User: What surface does this nanobody cover on its target, a DUF222 domain-containing protein from Mycobacterium?

Target: MSAISEHRTATGVDDDLELLGEQITALRELGQRDDEVSDEQIYDFSIRWGTALAGRLRRLAHYSALGLLDAADEVGFHTLRKELNEVSTLIDRFKLSRPRLATEVSPSRRHLRTA

Starting nanobody: EVQLVESGGGLVQAGGSLRLSCAASGFLFSVYNMGWYRQAPGKQRVVVASISWVGNTDYPDSVKGRFTISRDNAKNTVYLQMNSLKPEDTAVYYCAKLLLASRGGLNHWGQGTQVTVSS

Co-folded model of the target and the binder:
């Protein structure tokens, strides 16, 4: 491992973005054909979804907050956040874990409870 | 199985316009994000337009305002309208099936279509 190249970038971001993108795409497919899938398949998907959010999404949000994402990875993370928002109705419809991004407003502002 | 077939490239004078098309098959087109990339001689393949499955678009500054991506889910087709073309737009243009609209794990590329912009 090169000590100098590790200063400014996180590793594994491409894999995290790819896996999360796969989960979002699978959710879109589920929404197109939910009357063709069993409750067991929906439950199995919900577990994979929750695991991806708790592990990979949380890690990406942490890396972004620490400034460890390079410019391309910040664009990828921004796109991911937009696409998670675009499926928010599907997230609610299938009762999936909601994405949680570690962003707080200042104490002088009230923020709706998240999570 | 997955096929992306680009068309509409050609030779055009600077300032001109071209419309590229990409016919897609072998996957559920309506749930995938799509993109256009280009590769100029000696350069890396770079994104020039992306469109999400719900129609949200994104462009790098170099083409913003000149290029417009669109999709027709009924025809399984994505388009790139290129206006005010410049010699630096000369490249092979590729249609891509994307996991994320602006980047992420690209699954498949088409064969490409050549665009040549003469000065």
């Amino acid at each position: 491992m090169s000590a100098i190249s590790e200063h400014r970038t996180a590793t594994g971001v491409d894999d995290d973005l790819e896996l999360l993108g796969e989960q979002i795409t699978a959710l879109r497919e589920l929404g197109q054909r939910d009357d063709e899938v069993s409750d067991e398949q929906i439950y199995d998907f919900s577990i994979r979804w929750g695991t991806a959010l708790a592990g990979r999404l949380r890690r990406l949000a942490h890396y972004s907050a620490l400034g460890l994402l390079d410019a391309a990875d910040e664009v990828g993370f921004h796109t991911l956040r937009k696409e998670l928002n675009e499926v928010s109705t599907l997230i609610d419809r299938f009762k999936l874990s909601r994405p949680r991004l570690a962003t707080e407003v200042s104490p002088s502002r009230r923020h709706l409870r998240t999570a | 199985e997955v096929q992306l077939v680009e068309s509409g490239g050609g030779l055009v004078q600077a300032g001109g316009s071209l419309r590229l098309s990409c016919a897609a098959s072998g996957f559920l087109f309506s749930v995938y994000n799509m993109g256009w990339y280009r590769q100029a001689p000696g350069k890396q393949r770079v994104v020039v337009a992306s469109i999400s499955w719900v129609g949200n678009t994104d462009y790098p500054d170099s083409v913003k305002g000149r290029f417009t991506i669109s999709r027709d889910n009924a025809k399984n087709t994505v388009y790139l309208q290129m206006n005010s073309l410049k010699p630096e737009d000369t490249a092979v243009y590729y249609c891509a099936k994307l996991l994320l609209a602006s980047r992420g794990g690209l699954n498949h590329w088409g064969q490409g279509t050549q665009v040549t912009v003469s000065s």

Model: It covers a largely helical surface, rich in acidic residues, formed by two stretches of the target, roughly Asp14 to Gln32 and Asp70 to Leu90. Numbering runs sequentially along each chain, without an antibody scheme. All structures and binding effects here are computed predictions, and none is a laboratory measurement.

User: Each step mutates the nanobody and is compared with the parent sequence, the best design so far. True or false: tyrosine 32 to arginine weakens binding.

Model: True, predicted binding is far weaker. Tyr32, in CDR1, rests against target Thr25, and with arginine the nanobody has no reliable placement. A long, positive side chain may be unwelcome so near target Arg28.

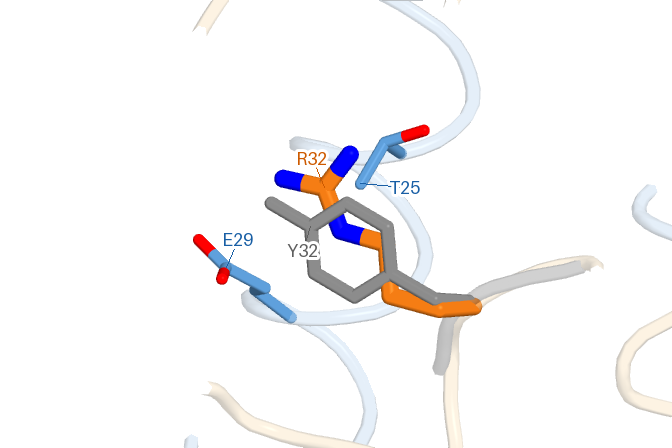
Tyrosine 32 to arginine overlaid on the parent pose near target Thr25 and Glu29, with the old side chain gray, the new one orange and target residues blue. Each close-up shows one of several predicted models, with close polar atoms joined by dashes; some don't hold up in repeat predictions, and the text doesn't count them.

User: Does arginine 103 to glutamine bind more tightly or more loosely?

Model: Neither, it is predicted to bind about as well. Arg103, in CDR3, forms salt bridges with target Asp14 and Asp73 and touches Leu17 and Gly76. Glutamine keeps no lasting contact, so those interactions appear dispensable.

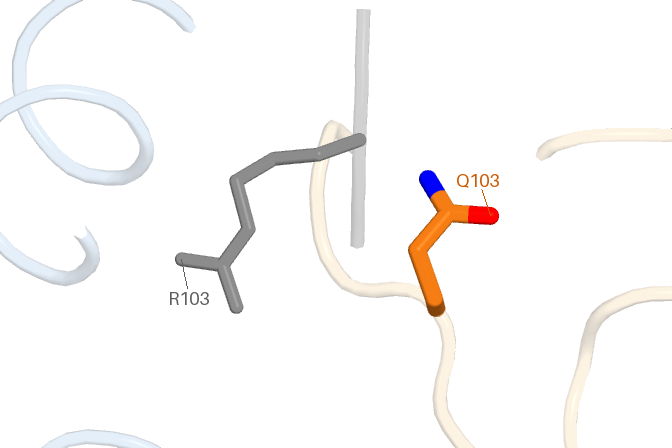
Arginine 103 to glutamine, with the parent laid onto the new pose.

User: Is binding less or more avid with tyrosine 32 to asparagine plus serine 102 to phenylalanine?

Model: About equally avid, as modelled. Asn32 only grazes target Thr25 and Arg28, while Phe102 trades serine's hydrogen bond to target Thr79 for packing against Val75 and Gly76. Both mutations may be harmless, or one may offset the other.

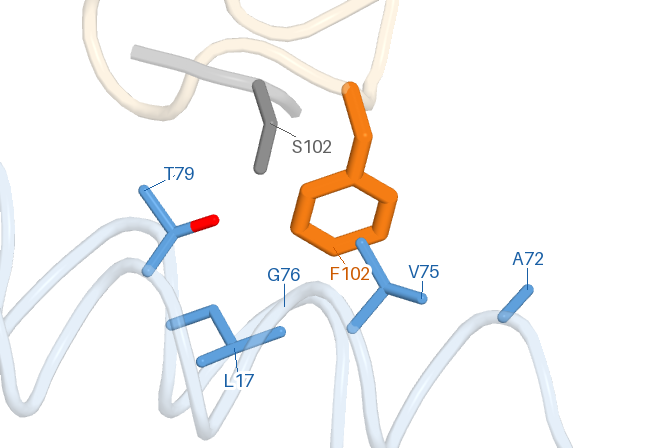
Serine 102 to phenylalanine near target Val75, Gly76 and Thr79.

User: Categorise serine 52 to tyrosine with tryptophan 53 to tyrosine: affinity-enhancing, reducing or neutral?

Model: Strongly affinity-reducing in the prediction. In the parent's CDR2, Ser52 brushes target Glu86 and Trp53 lies against target Arg28 and Val87. The variant cannot be placed with confidence. Crowding at 52 or a smaller ring at 53 could be responsible.

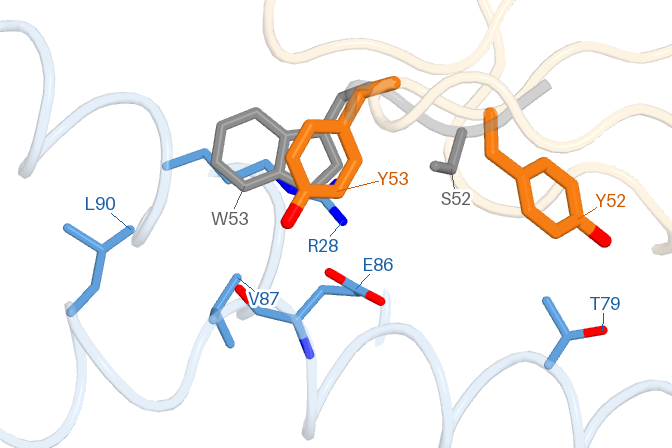
Serine 52 and tryptophan 53, each to tyrosine, near target Arg28, Glu86 and Val87.

User: Does serine 102 to leucine bind less well than the parent sequence?

Model: No, it is expected to bind about as well. The hydrogen bond to target Thr79 goes and leucine finds no stable partner, although binder Leu106 now meets target Glu18. That hydrogen bond seems to matter little.

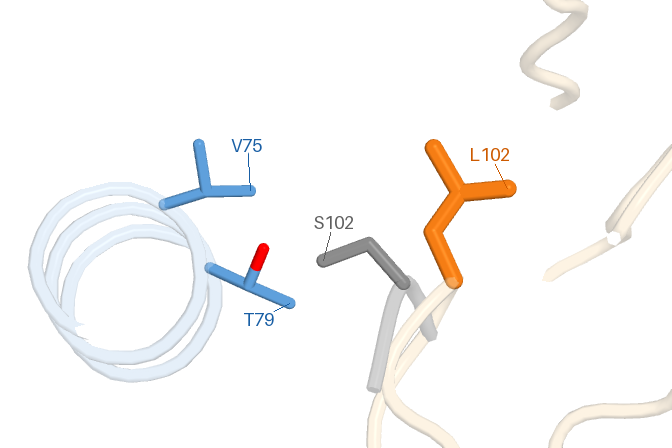
Serine 102 to leucine near target Val75 and Thr79.

User: True or false: tryptophan 53 to glutamate makes a weaker binder.

Model: True, a far weaker one by prediction, with no dependable binding geometry. Tryptophan offers a broad ring to target Arg28 and Val87. Glutamate probably cannot replace that surface, and it brings negative charge near target Glu86.

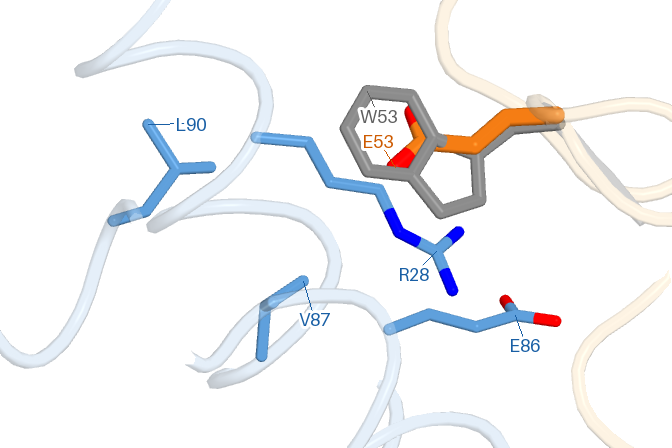
Tryptophan 53 to glutamate, overlaid on the parent pose near target Arg28, Glu86, Val87 and Leu90.

User: Is binding tighter or looser with tryptophan 53 to tyrosine and leucine 100 to methionine?

Model: Looser, as computed. The parent sets Trp53 against target Arg28 and Val87, and Leu100 against target Leu17 and Leu80. The variant's placement is uncertain. Both mutations look conservative, but they alter two packing sites at once, and their effects cannot be separated.

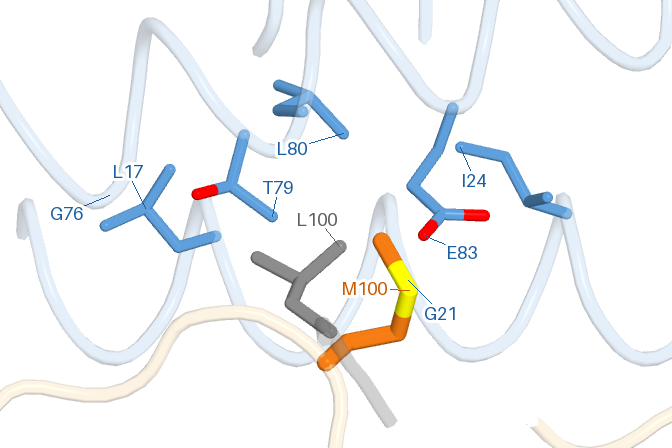
Leucine 100 to methionine near target Leu17, Gly21 and Leu80.

User: Does serine 52 to glutamate bind less or more avidly?

Model: Far less avidly, the prediction says. Serine sits at the edge of contact with target Glu86, and glutamate yields no trustworthy complex. A longer, acidic side chain would plausibly be crowded there and repelled by target Glu83 and Glu86.

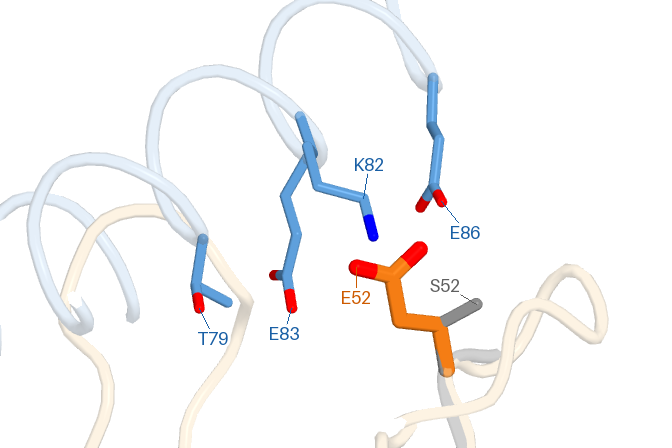
Serine 52 to glutamate, overlaid on the parent pose near target Lys82, Glu83 and Glu86.

User: How would you categorise leucine 100 to valine?

Model: Affinity-neutral in the model. Valine exchanges target Leu17 and Leu80 for Gly21, Ile24 and Glu83, while binder Ala101 takes up contact with Leu80. The loop loses hydrogen bonds to target Glu83 and Thr79, and binder Leu99 leaves target Glu22. CDR3 seems able to resettle around a smaller hydrophobic residue.

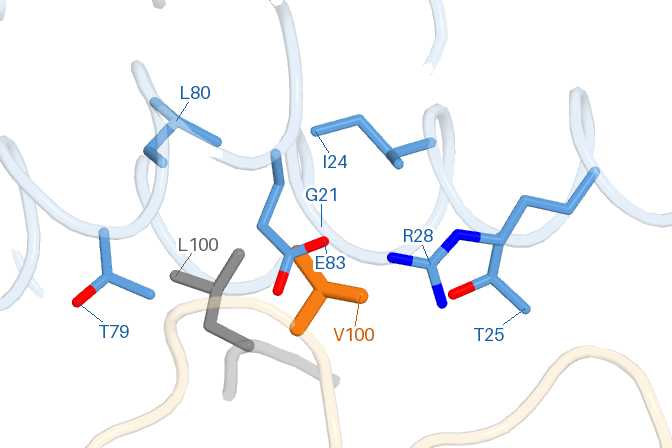
Leucine 100 to valine near target Gly21, Ile24, Leu80 and Glu83.

User: Does valine 31 to phenylalanine bind less well?

Model: Yes, it is predicted to bind much less well. Val31, in CDR1, fits against target Arg28 and Gln32, and its backbone hydrogen bonds to Arg28. With phenylalanine no convincing arrangement emerges, suggesting that the ring is too bulky for this close approach.

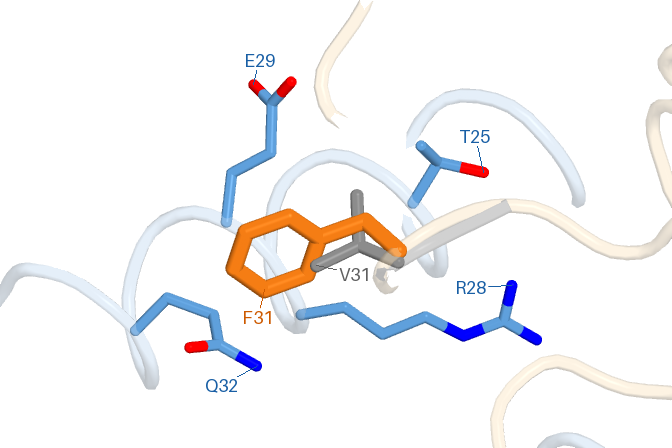
Valine 31 to phenylalanine, overlaid on the parent pose near target Arg28, Glu29 and Gln32.

User: True or false: leucine 100 to glutamine weakens binding.

Model: True, computed binding falls sharply, and the nanobody's position becomes unreliable. Glutamine is close to leucine in size, so the likely problem is a polar amide facing the hydrophobic target residues Leu17 and Leu80.

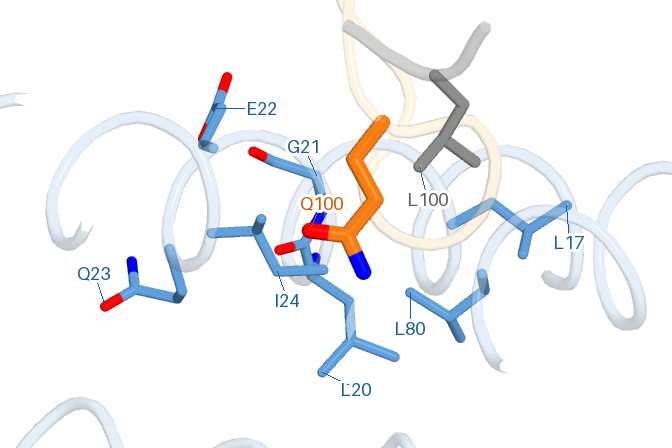
Leucine 100 to glutamine, overlaid on the parent pose near target Leu17, Gly21, Ile24 and Leu80.

User: Does valine 31 to threonine with aspartate 58 to glutamate bind more tightly or more loosely?

Model: More loosely, by prediction. Thr31 keeps valine's contacts and adds target Glu29, which also gains a hydrogen bond from binder Tyr32. Glu58, in CDR2, forms a salt bridge to target Lys82, where aspartate has no regular partner. These added contacts do not explain the loss.

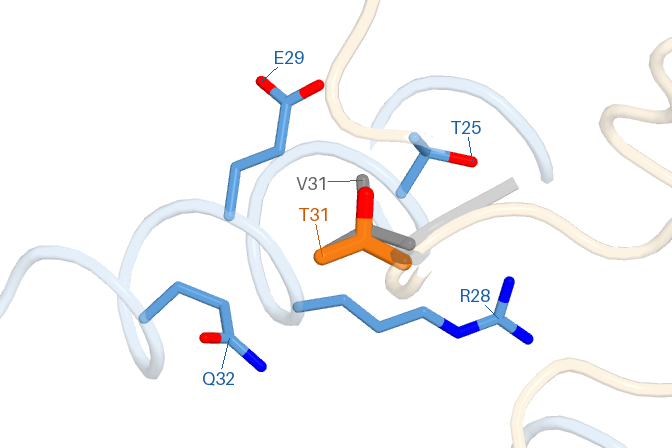
Valine 31 to threonine near target Thr25, Arg28, Glu29 and Gln32.

User: Is the alanine 101 to glycine variant less or more avid?

Model: More avid, as modelled, and it becomes the parent sequence. Alanine's backbone hydrogen bond to target Glu83 disappears, and glycine merely skims target Leu17. Binder Ser30 gains a hydrogen bond to target Gln32, and Leu100 reaches target Thr79. Binder Leu99, Ser102 and Arg103 lose links to target Glu22, Thr79 and Leu17, respectively. Glycine's flexibility may let CDR3 settle more comfortably.

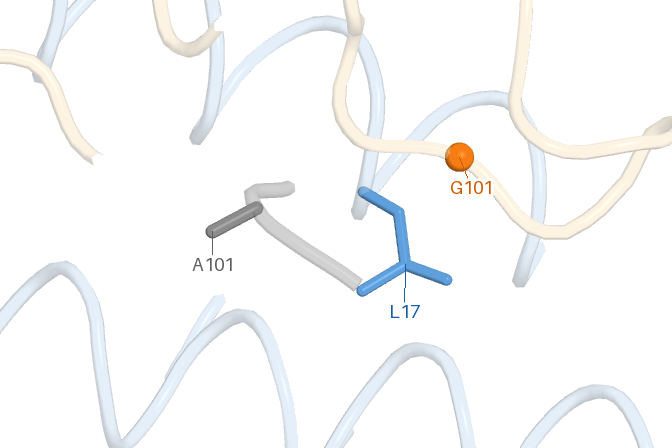
Alanine 101 to glycine near target Leu17, with the parent laid onto the new pose.

User: Categorise leucine 28 to lysine together with valine 54 to isoleucine.

Model: Affinity-enhancing in the prediction, so both join Gly101 in the parent sequence. In CDR1, Leu28 leans on target Glu29, whereas Lys28 only brushes Glu29 and Gln32. In CDR2, Ile54 retains valine's contact with target Glu86. A better charge match or slightly fuller packing could help, but this step isolates neither.

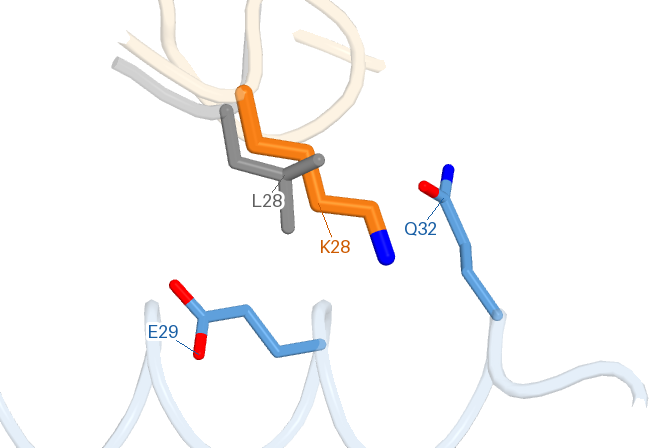
Leucine 28 to lysine near target Glu29 and Gln32.

User: Does lysine 28 to threonine plus serine 52 to threonine bind less well than this new parent?

Model: Yes, it is expected to bind less well. Thr28 stays marginally in touch with target Glu29. Ser52 now hydrogen bonds to target Glu86, but Thr52 hardly reaches it, and binder Ile54 and Asn56 lose their hold on it too. The extra methyl at 52 may disturb CDR2, though losing lysine's charge could also count.

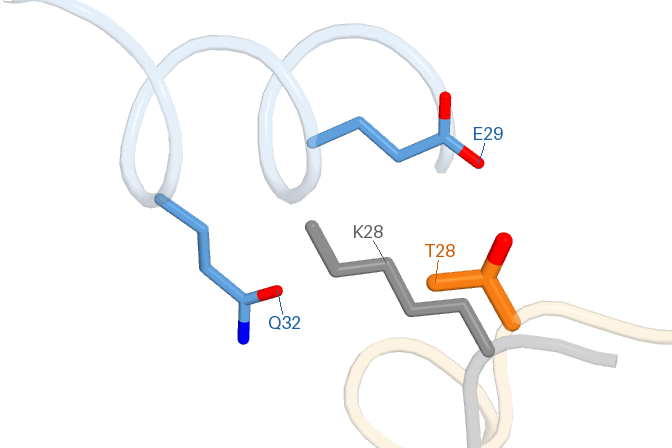
Lysine 28 to threonine near target Glu29 and Gln32.

User: True or false: serine 102 to arginine makes a weaker binder.

Model: False, predicted binding is stronger, and Arg102 is carried forward. In this parent, serine makes a backbone hydrogen bond to target Asp14. Arginine lies along Asp14 and forms salt bridges with target Asp15 and Glu18. Its charge probably matters more than its bulk, since leucine brings no gain here, albeit in an earlier parent.

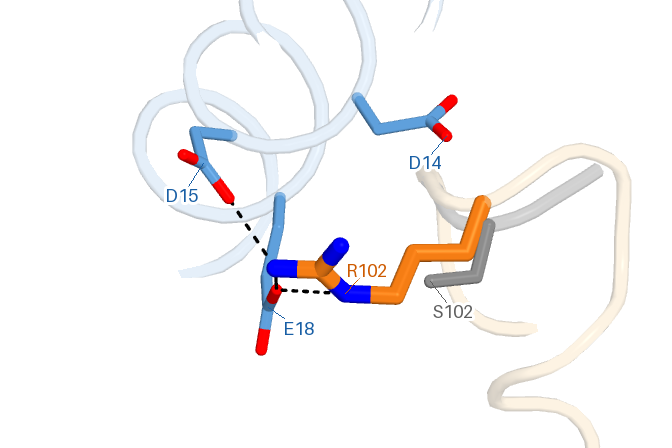
Serine 102 to arginine near target Asp14, Asp15 and Glu18.

User: Is binding tighter or looser with leucine 100 to tyrosine?

Model: Far looser, as computed. Leu100 nestles among target Leu17, Gly21, Thr79 and Leu80. Tyrosine keeps only Thr79 of these, instead touching and hydrogen bonding to target Glu83. Binder Ser52 also loses its bond to target Glu86, and Arg102 its bridge to target Asp15. The ring seems too large for leucine's niche.

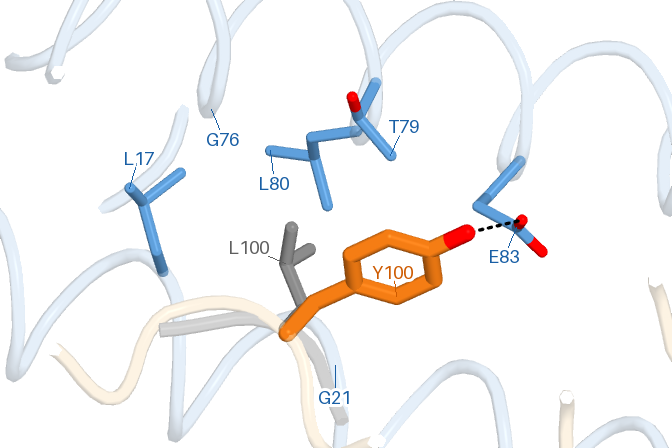
Leucine 100 to tyrosine near target Leu17, Thr79, Leu80 and Glu83.

User: Categorise asparagine 33 to aspartate with aspartate 58 to glutamate.

Model: Strongly affinity-reducing, by prediction. Asn33, in CDR1, hydrogen bonds to target Glu83. Asp33 bridges to target Arg28 but puts negative charge beside Glu83. Glu58 turns a faint contact with target Lys82 into a salt bridge, yet binder Leu100 slips from target Leu17, Thr79 and Leu80 toward Glu83. Repulsion at 33 is a plausible cause, but Glu58 appears in two weakened variants and is never tried alone.

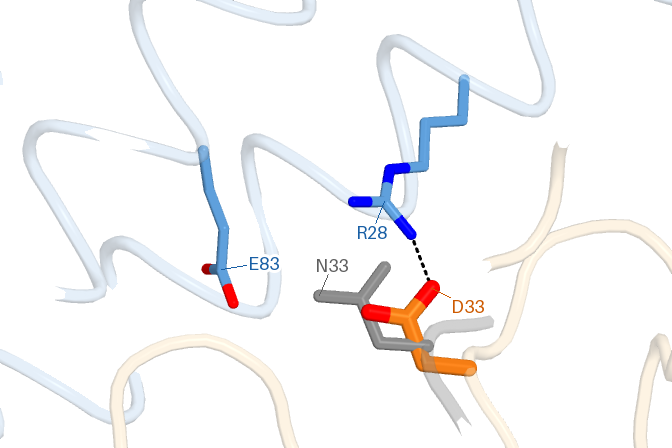
Asparagine 33 to aspartate near target Arg28 and Glu83.

User: Which design ranks best overall?

Model: The one combining leucine 28 to lysine, valine 54 to isoleucine, alanine 101 to glycine and serine 102 to arginine. It is predicted to bind far better than the starting nanobody, with a confidently modelled interface.

Its sequence is: EVQLVESGGGLVQAGGSLRLSCAASGFKFSVYNMGWYRQAPGKQRVVVASISWIGNTDYPDSVKGRFTISRDNAKNTVYLQMNSLKPEDTAVYYCAKLLLGRRGGLNHWGQGTQVTVSS

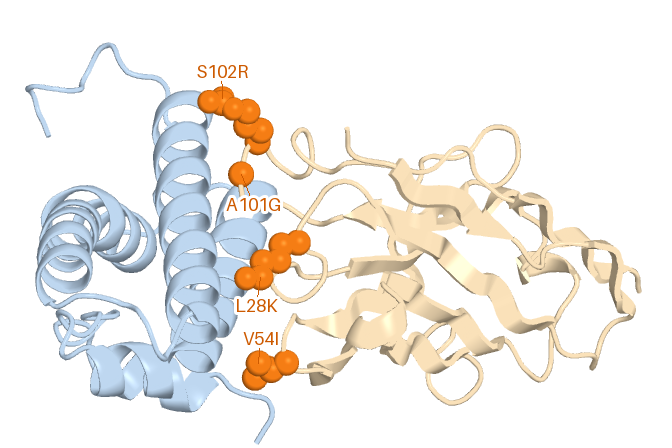
The whole final complex, with the target pale blue, the binder pale orange and side chains that differ from the start as orange spheres.

User: What does this target want from a binder?

Model: The predictions favor closely fitted hydrophobic contacts at three binder positions. Position 31 suits a compact valine against target Arg28, Glu29 and Gln32. Position 53 suits tryptophan's broad ring over target Arg28, Val87 and Leu90. Position 100 suits a modest aliphatic side chain, with leucine against target Leu17 and Leu80, and valine tolerated.

Around these, they favor small, neutral hydrogen bonding groups: Asn33 for target Glu83, and Ser52 and Asn56 for target Glu86. In CDR3 they favor flexible Gly101 and positive Arg102 facing target Asp15 and Glu18, while Arg103 appears replaceable in the starting design. Lys28 and Ile54 are supported only as a pair.

They argue against aromatic bulk at 31 or 100, a polar amide at 100, arginine at 32, and acidic residues at 52, 53 and probably 33. Enlarging Ser52 also looks risky. A new salt bridge is no guarantee of better predicted binding, especially when hydrophobic packing is lost alongside it.